Side-chain changes in a minibinder against an RNase H type-1 domain

The target was an RNase H type-1 domain-containing protein from Planctomycetota.

Target sequence: MSDKAGKDVSTINKRFDFLIVNVDGASKGNPGEAGIGVAVFDKDLNVLQESCEYIGVATNNIAEYKALILGVKLAIKFNAKNTLFKSDSELLVKQVMGEYRVKNPQLMCLFTEAQSLLGKLPEWVIKHVPREENREADLLANKGVEMSAGNR

Starting binder, the first template: MLERVKRRFRRTKALAERAAGSERIRRRVAFMEALVEAVDDSEPRGTHPRLLRFIERLRAEVEQEIRRLAQ

This is the structural model for those sequences.
Amino acid sequence: MSDKAGKDVSTINKRFDFLIVNVDGASKGNPGEAGIGVAVFDKDLNVLQESCEYIGVATNNIAEYKALILGVKLAIKFNAKNTLFKSDSELLVKQVMGEYRVKNPQLMCLFTEAQSLLGKLPEWVIKHVPREENREADLLANKGVEMSAGNR
Amino acid sequence: MLERVKRRFRRTKALAERAAGSERIRRRVAFMEALVEAVDDSEPRGTHPRLLRFIERLRAEVEQEIRRLAQ
């Protein structure tokens, strides 16, 4: 997926009524080579953007949070009025919603960054979904992992 | 406001199930269900008036589509 200048100009000047943002992190080991994936849809499930990225060696939970952070940044870029985030990490979702404590210091830094970025969105909610409902983001995250192997 | 939205959504879901047929209606009902659940789960963090208004707008559209197909 291209993130060229033309798409950026178009999306900066448009306010979306609703975005759906699927996020996922993947690693080969815990910790291990890690990637993140984000898929952005409109309310009719048309794909607006797909992103994947290699993030170095990370734990699964760190990858999940970095994926959320990328997803929130994209929602801000799209100027969304309402955003639904989807993640297959129950721990992440419950921590973001304030149900579970974040104890790990490195994870706390990412949690704090995520909350700061989320505060820039007019309205958002996050939902835990089964892996089969997060397949697009999962594929993108694994693609991100493979990007380091080839250096691709 | 959330309890009213949940009640109205349940009625619309029941109508869609009895109407039998449109995959588009089924997908929109599933989407609304996911939204209602997400808003319900986030209630301790505060209210979501824009999301609730969006849900109600979408619900009305779906009911209109159901009535049109009954023609």

Every structure and binding outcome described here was computed, and none was measured.

The binder was first altered by H48F, and its predicted grip on the target was greatly tightened. His48, in the loop between the second and third helices, had rested against target Glu123. Phe48 lay instead on target Val125, a nonpolar strand residue that probably suited an uncharged ring, and binder Arg50 also reached target Pro122. This variant became the template.

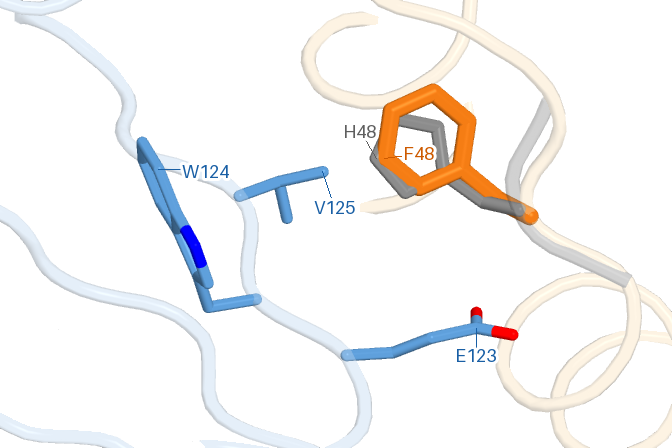
H48F near target Glu123, Trp124 and Val125, with the old side chain in gray, the new one in orange and target residues in blue. The close-ups each come from a single predicted structure, whose polar contacts are dashed; a bond that most other predictions lack is treated as absent in the text.

With D41M, the binder was predicted to hold the target about as firmly. Asp41, in the second helix, had only grazed target Met97, whereas Met41 settled against it. The added nonpolar contact apparently counted for little, and the template was retained.

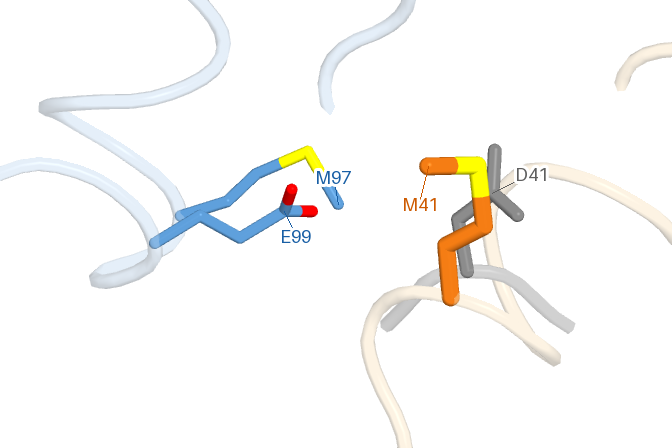
D41M beside target Met97 and Glu99.

For R45N/F54Y, the calculation flagged a large loss of affinity. Arg45, in the second helix, had touched target Met97, and Phe54, in the third, had lain against target Phe18 and Lys43. No reliable pose emerged, so the shorter side chain at 45 and the added hydroxyl at 54 could not be judged separately. Neither was kept.

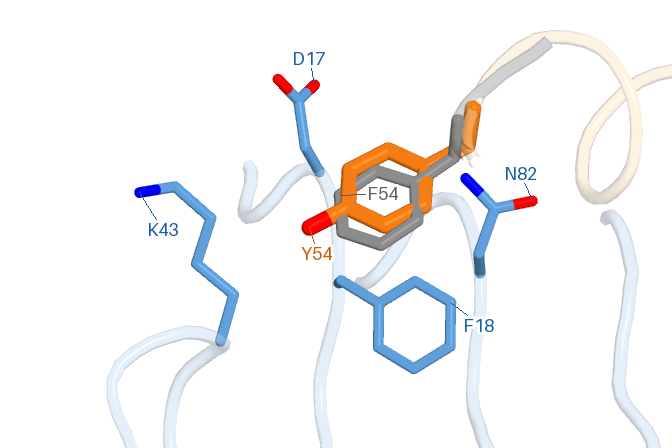
F54Y near target Asp17, Phe18, Lys43 and Asn82.

Under L35F, modelled binding deteriorated sharply relative to the template. Leu35, in the second helix, had fitted against Phe18 and Leu84 on the target's strands, and the variant could not be placed with confidence. Since phenylalanine is also hydrophobic, its size or shape was the likely obstacle.

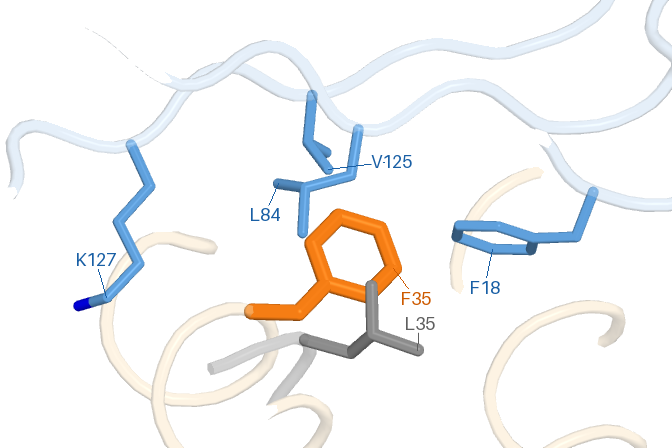
L35F, overlaid on the template's pose, near target Phe18, Leu84, Val125 and Lys127.

According to the prediction, F48K made the binder much worse at holding the target. A flexible, charged side chain replaced the ring that had covered target Val125, and no dependable pose was found. This supported a nonpolar role for position 48, and phenylalanine stayed.

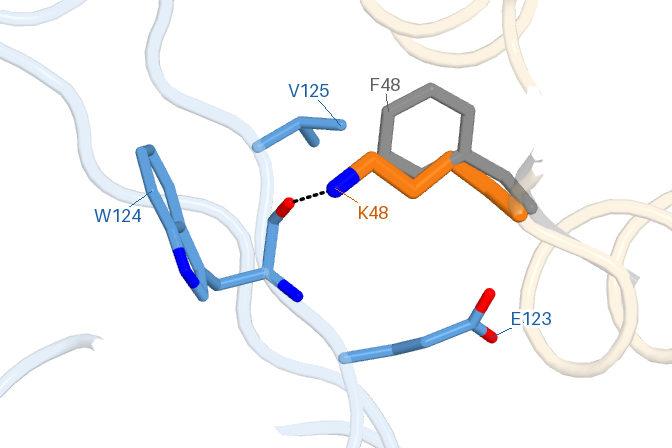
F48K near target Glu123, Trp124 and Val125.

The change F31M tightened the binder's predicted grip. Phe31, in the second helix, had contacted target Phe18, Ile20 and Lys43, and Met31 kept Phe18 and Lys43. Binder Arg45 also left target Met97, and binder Leu51 left target Phe18. These losses did not explain the gain, although flexible methionine may have fitted more easily. The variant became the template.

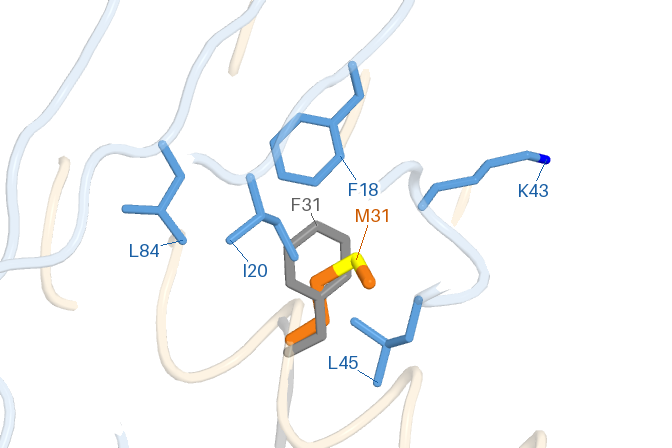
F31M among target Phe18, Ile20, Lys43, Leu45 and Leu84.

With L35F, now alongside Met31, the binder was expected to hold the target far less firmly. Leucine had still met target Phe18 and Leu84, and phenylalanine again gave no trustworthy pose. Removing the ring one helical turn away had apparently not made room for one here.

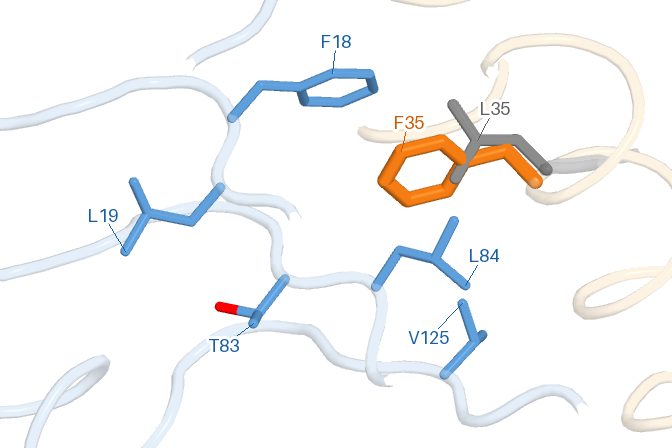
L35F near target Phe18, Leu19, Thr83, Leu84 and Val125.

The variant R27Y/A34E/F54V was flagged for a steep fall in computed affinity. Binder Arg27 had lain against target Leu45, Ala34 against target Lys127, and Phe54 against target Asp17, Phe18 and Lys43. Glutamate might have paired with the lysine, but no convincing pose formed. The loss could not be assigned to one change, and the template stood.

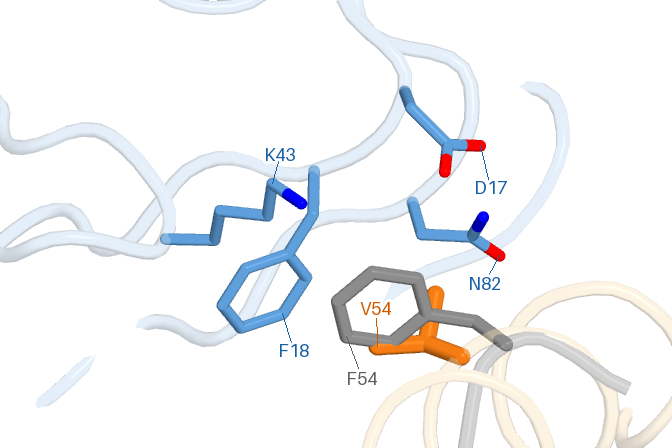
F54V, overlaid on the template's pose, near target Asp17, Phe18, Lys43 and Asn82.

After A34N, predicted binding fell far below that of the template. The small methyl group of Ala34, in the second helix, had sat against target Lys127. Asn34 found no stable partner and the binder adopted a different pose, suggesting that the original arrangement poorly accommodated a larger, polar group.

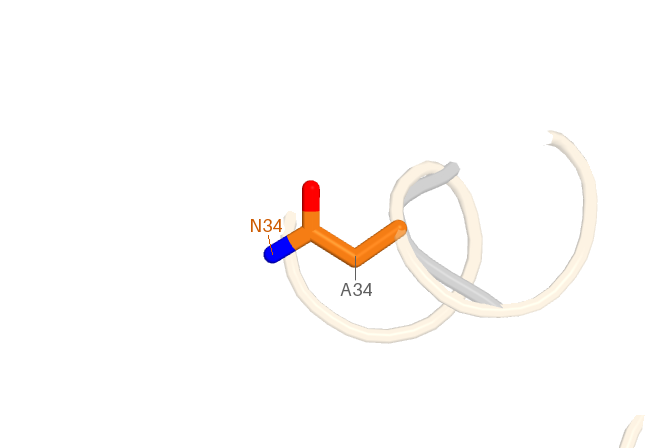
A34N, with the old binder overlaid on the new pose and no target residue near enough to draw.

In the model, L35W/R45Q/R50K left the binder much less able to hold the target. In the template, Leu35 met target Phe18 and Leu84, Arg45 hydrogen-bonded to the backbone of target Trp124, and Arg50 lay along target Pro122 and Glu123. The variant's pose was unresolved. Bulky tryptophan was a plausible cause, given the results with phenylalanine, but was not tested alone.

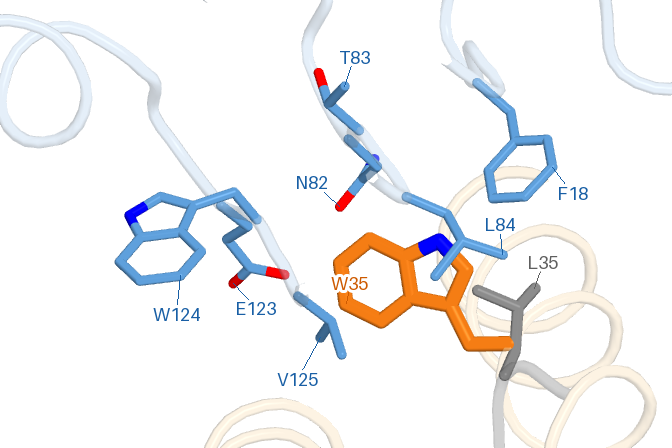
L35W near target Phe18, Leu84, Trp124 and Val125.

When the binder was altered by D41E, its predicted grip stayed much as it was. Asp41 had skirted target Met97 and Glu99, while the longer Glu41 just reached target Lys127 without forming a salt bridge. Binder Arg45 lost its hydrogen bond and contact with target Trp124. The change was not adopted.

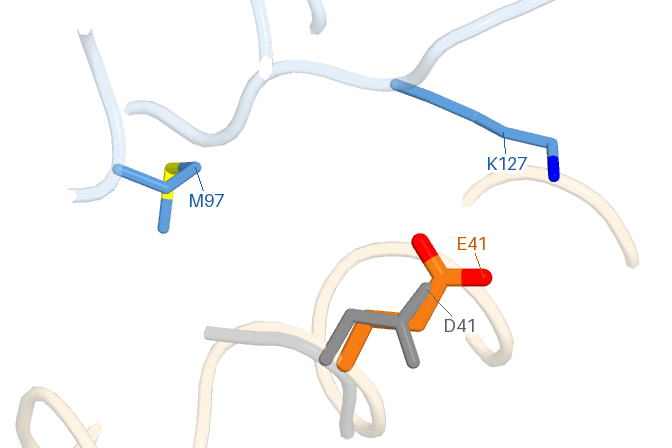
D41E near target Met97 and Lys127.

With R24K/A38I/F48Y, the modelled binder held the target far less firmly. Lys24, like the arginine before it, only brushed target Asp44. Ile38 and Tyr48 both kept contact with target Val125, adding Lys127 and Glu123 respectively. However, binder Ala34 and Glu37 parted from target Lys127, breaking a salt bridge, and Leu35 left target Leu84. The branched isoleucine may have propped the second helix away from the strands, though its effect was not isolated. The template was retained.

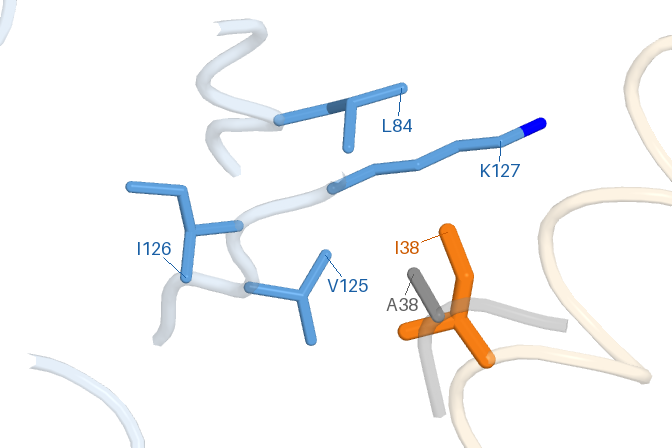
A38I near target Leu84, Val125, Ile126 and Lys127.

For E37D/D41E/R50S, the prediction indicated a gain in affinity. Shortening Glu37 to aspartate gave up its salt bridge with target Lys127, and Glu41, one turn along, took over that pairing. In the third helix, Ser50 lost arginine's contact with target Pro122 but kept the backbone hydrogen bond to target Glu123 and added a hydrogen bond to target Asn82. D41E alone had been neutral, so the gain appeared to need one or both of its companions. All three entered the template.

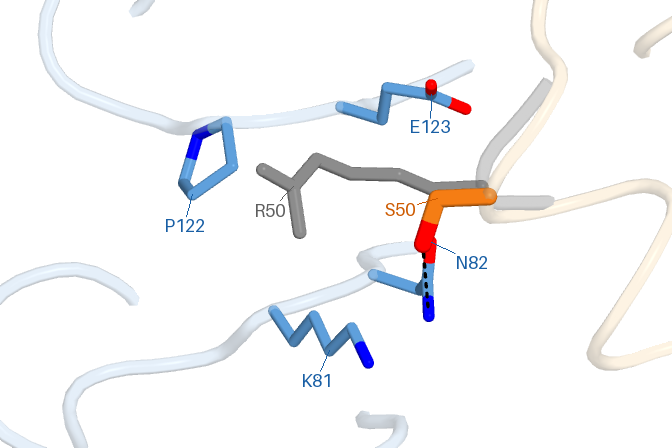
R50S near target Lys81, Asn82, Pro122 and Glu123.

On introducing A34N into this template, computed binding deteriorated markedly. Where alanine had touched target Lys127, asparagine met target Lys86 and hydrogen-bonded to target Glu133. The new bond evidently did not make up for replacing the small side chain, and Ala34 stayed.

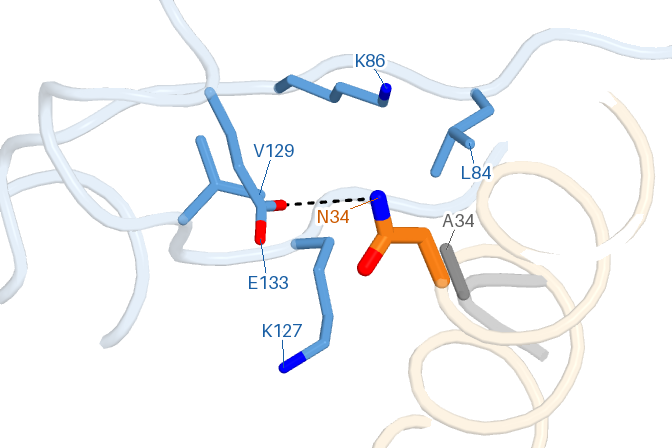
A34N near target Lys86, Lys127 and Glu133.

According to the prediction, A30H/F54V made the binder better at holding the target. Ala30, in the second helix, had lacked a consistent partner, whereas His30 reached and hydrogen-bonded to Glu133 in a target loop. Val54 kept phenylalanine's contact with target Phe18 and exchanged Lys43 for Asn82. Binder Leu58 now met target Phe18 and Lys43, and binder Val39 met target Val125, perhaps because the smaller valine allowed a closer approach. Neither change could be credited alone, and both joined the template.

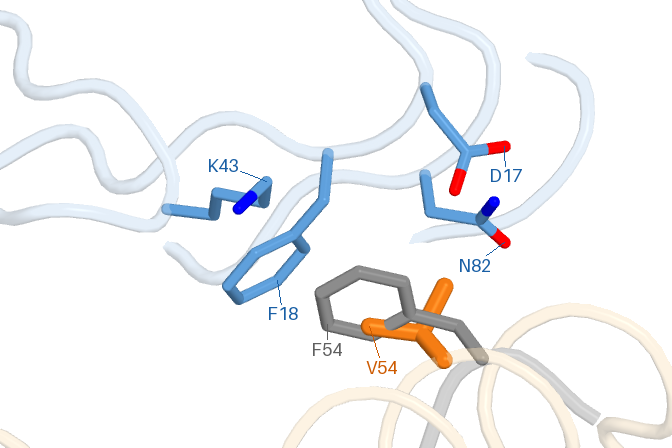
F54V near target Asp17, Phe18, Lys43 and Asn82.

The binder was next altered by L35F/A38L/E41A, which greatly loosened its predicted grip. The variant enlarged Leu35, beside target Phe18 and Leu84, and Ala38, beside target Val125 and Lys127, while removing the salt bridge from Glu41 to that lysine. No credible pose remained. L35F had been damaging alone in earlier templates, so the cost of the other changes was unclear, and none was kept.

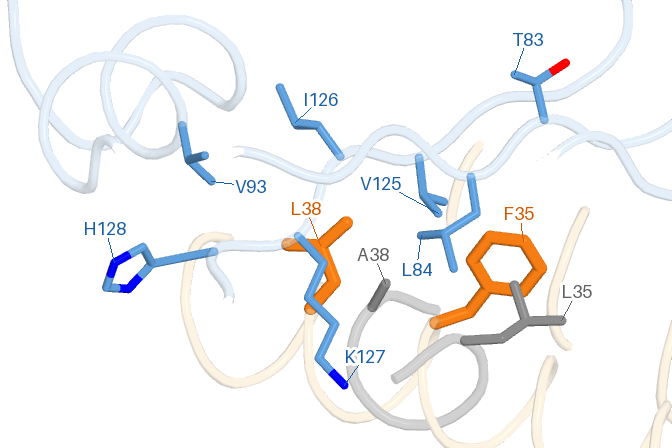
A38L and L35F near target Leu84, Val125, Ile126 and Lys127.

With D37S, the binder was expected to hold the target about as firmly. Asp37 had rested against target Lys127, and Ser37 kept that contact while adding a hydrogen bond. With binder Glu41 paired to the lysine in the template, a charge at 37 seemed dispensable. The template was left unchanged.

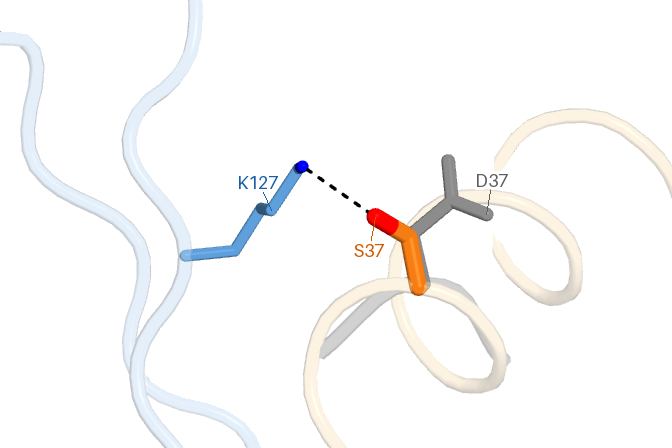
D37S beside target Lys127.

The best design therefore carried A30H/F31M/E37D/D41E/H48F/R50S/F54V. It had a confidently modelled interface and was predicted to bind far better than the starting binder.

Final sequence: MLERVKRRFRRTKALAERAAGSERIRRRVHMMEALVDAVDESEPRGTFPSLLRVIERLRAEVEQEIRRLAQ

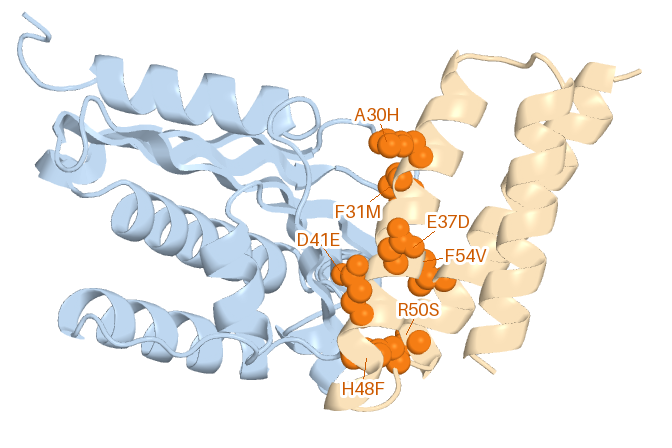
The final complex, with the target in pale blue, the binder in pale orange and side chains that differ from the start as orange spheres.

Overall, the predictions favored closely fitting nonpolar side chains over the target's strands. Binder Met31, Leu35, Leu51, Val54 and Leu58 gathered around target Phe18, while Ala38, Val39, Phe48 and Leu51 covered target Val125. The clearest individual preferences were phenylalanine at 48, methionine over phenylalanine at 31, leucine at 35 and alanine at 34.

Around this core, the favored design paired binder Glu41 with target Lys127, Arg24 and Arg28 with target Asp44, Arg57 with target Asp17, and Glu61 with target Lys43. Hydrogen bonds joined binder His30 to target Glu133, Ser50 to target Asn82, and Arg45 to the backbone of target Trp124, although these pairings were not shown to help individually. Position 37 accepted either aspartate or serine. The predictions argued against aromatic bulk at 35, asparagine at 34 and lysine at 48, and less certainly against enlarging Ala38, which was only tried in combination.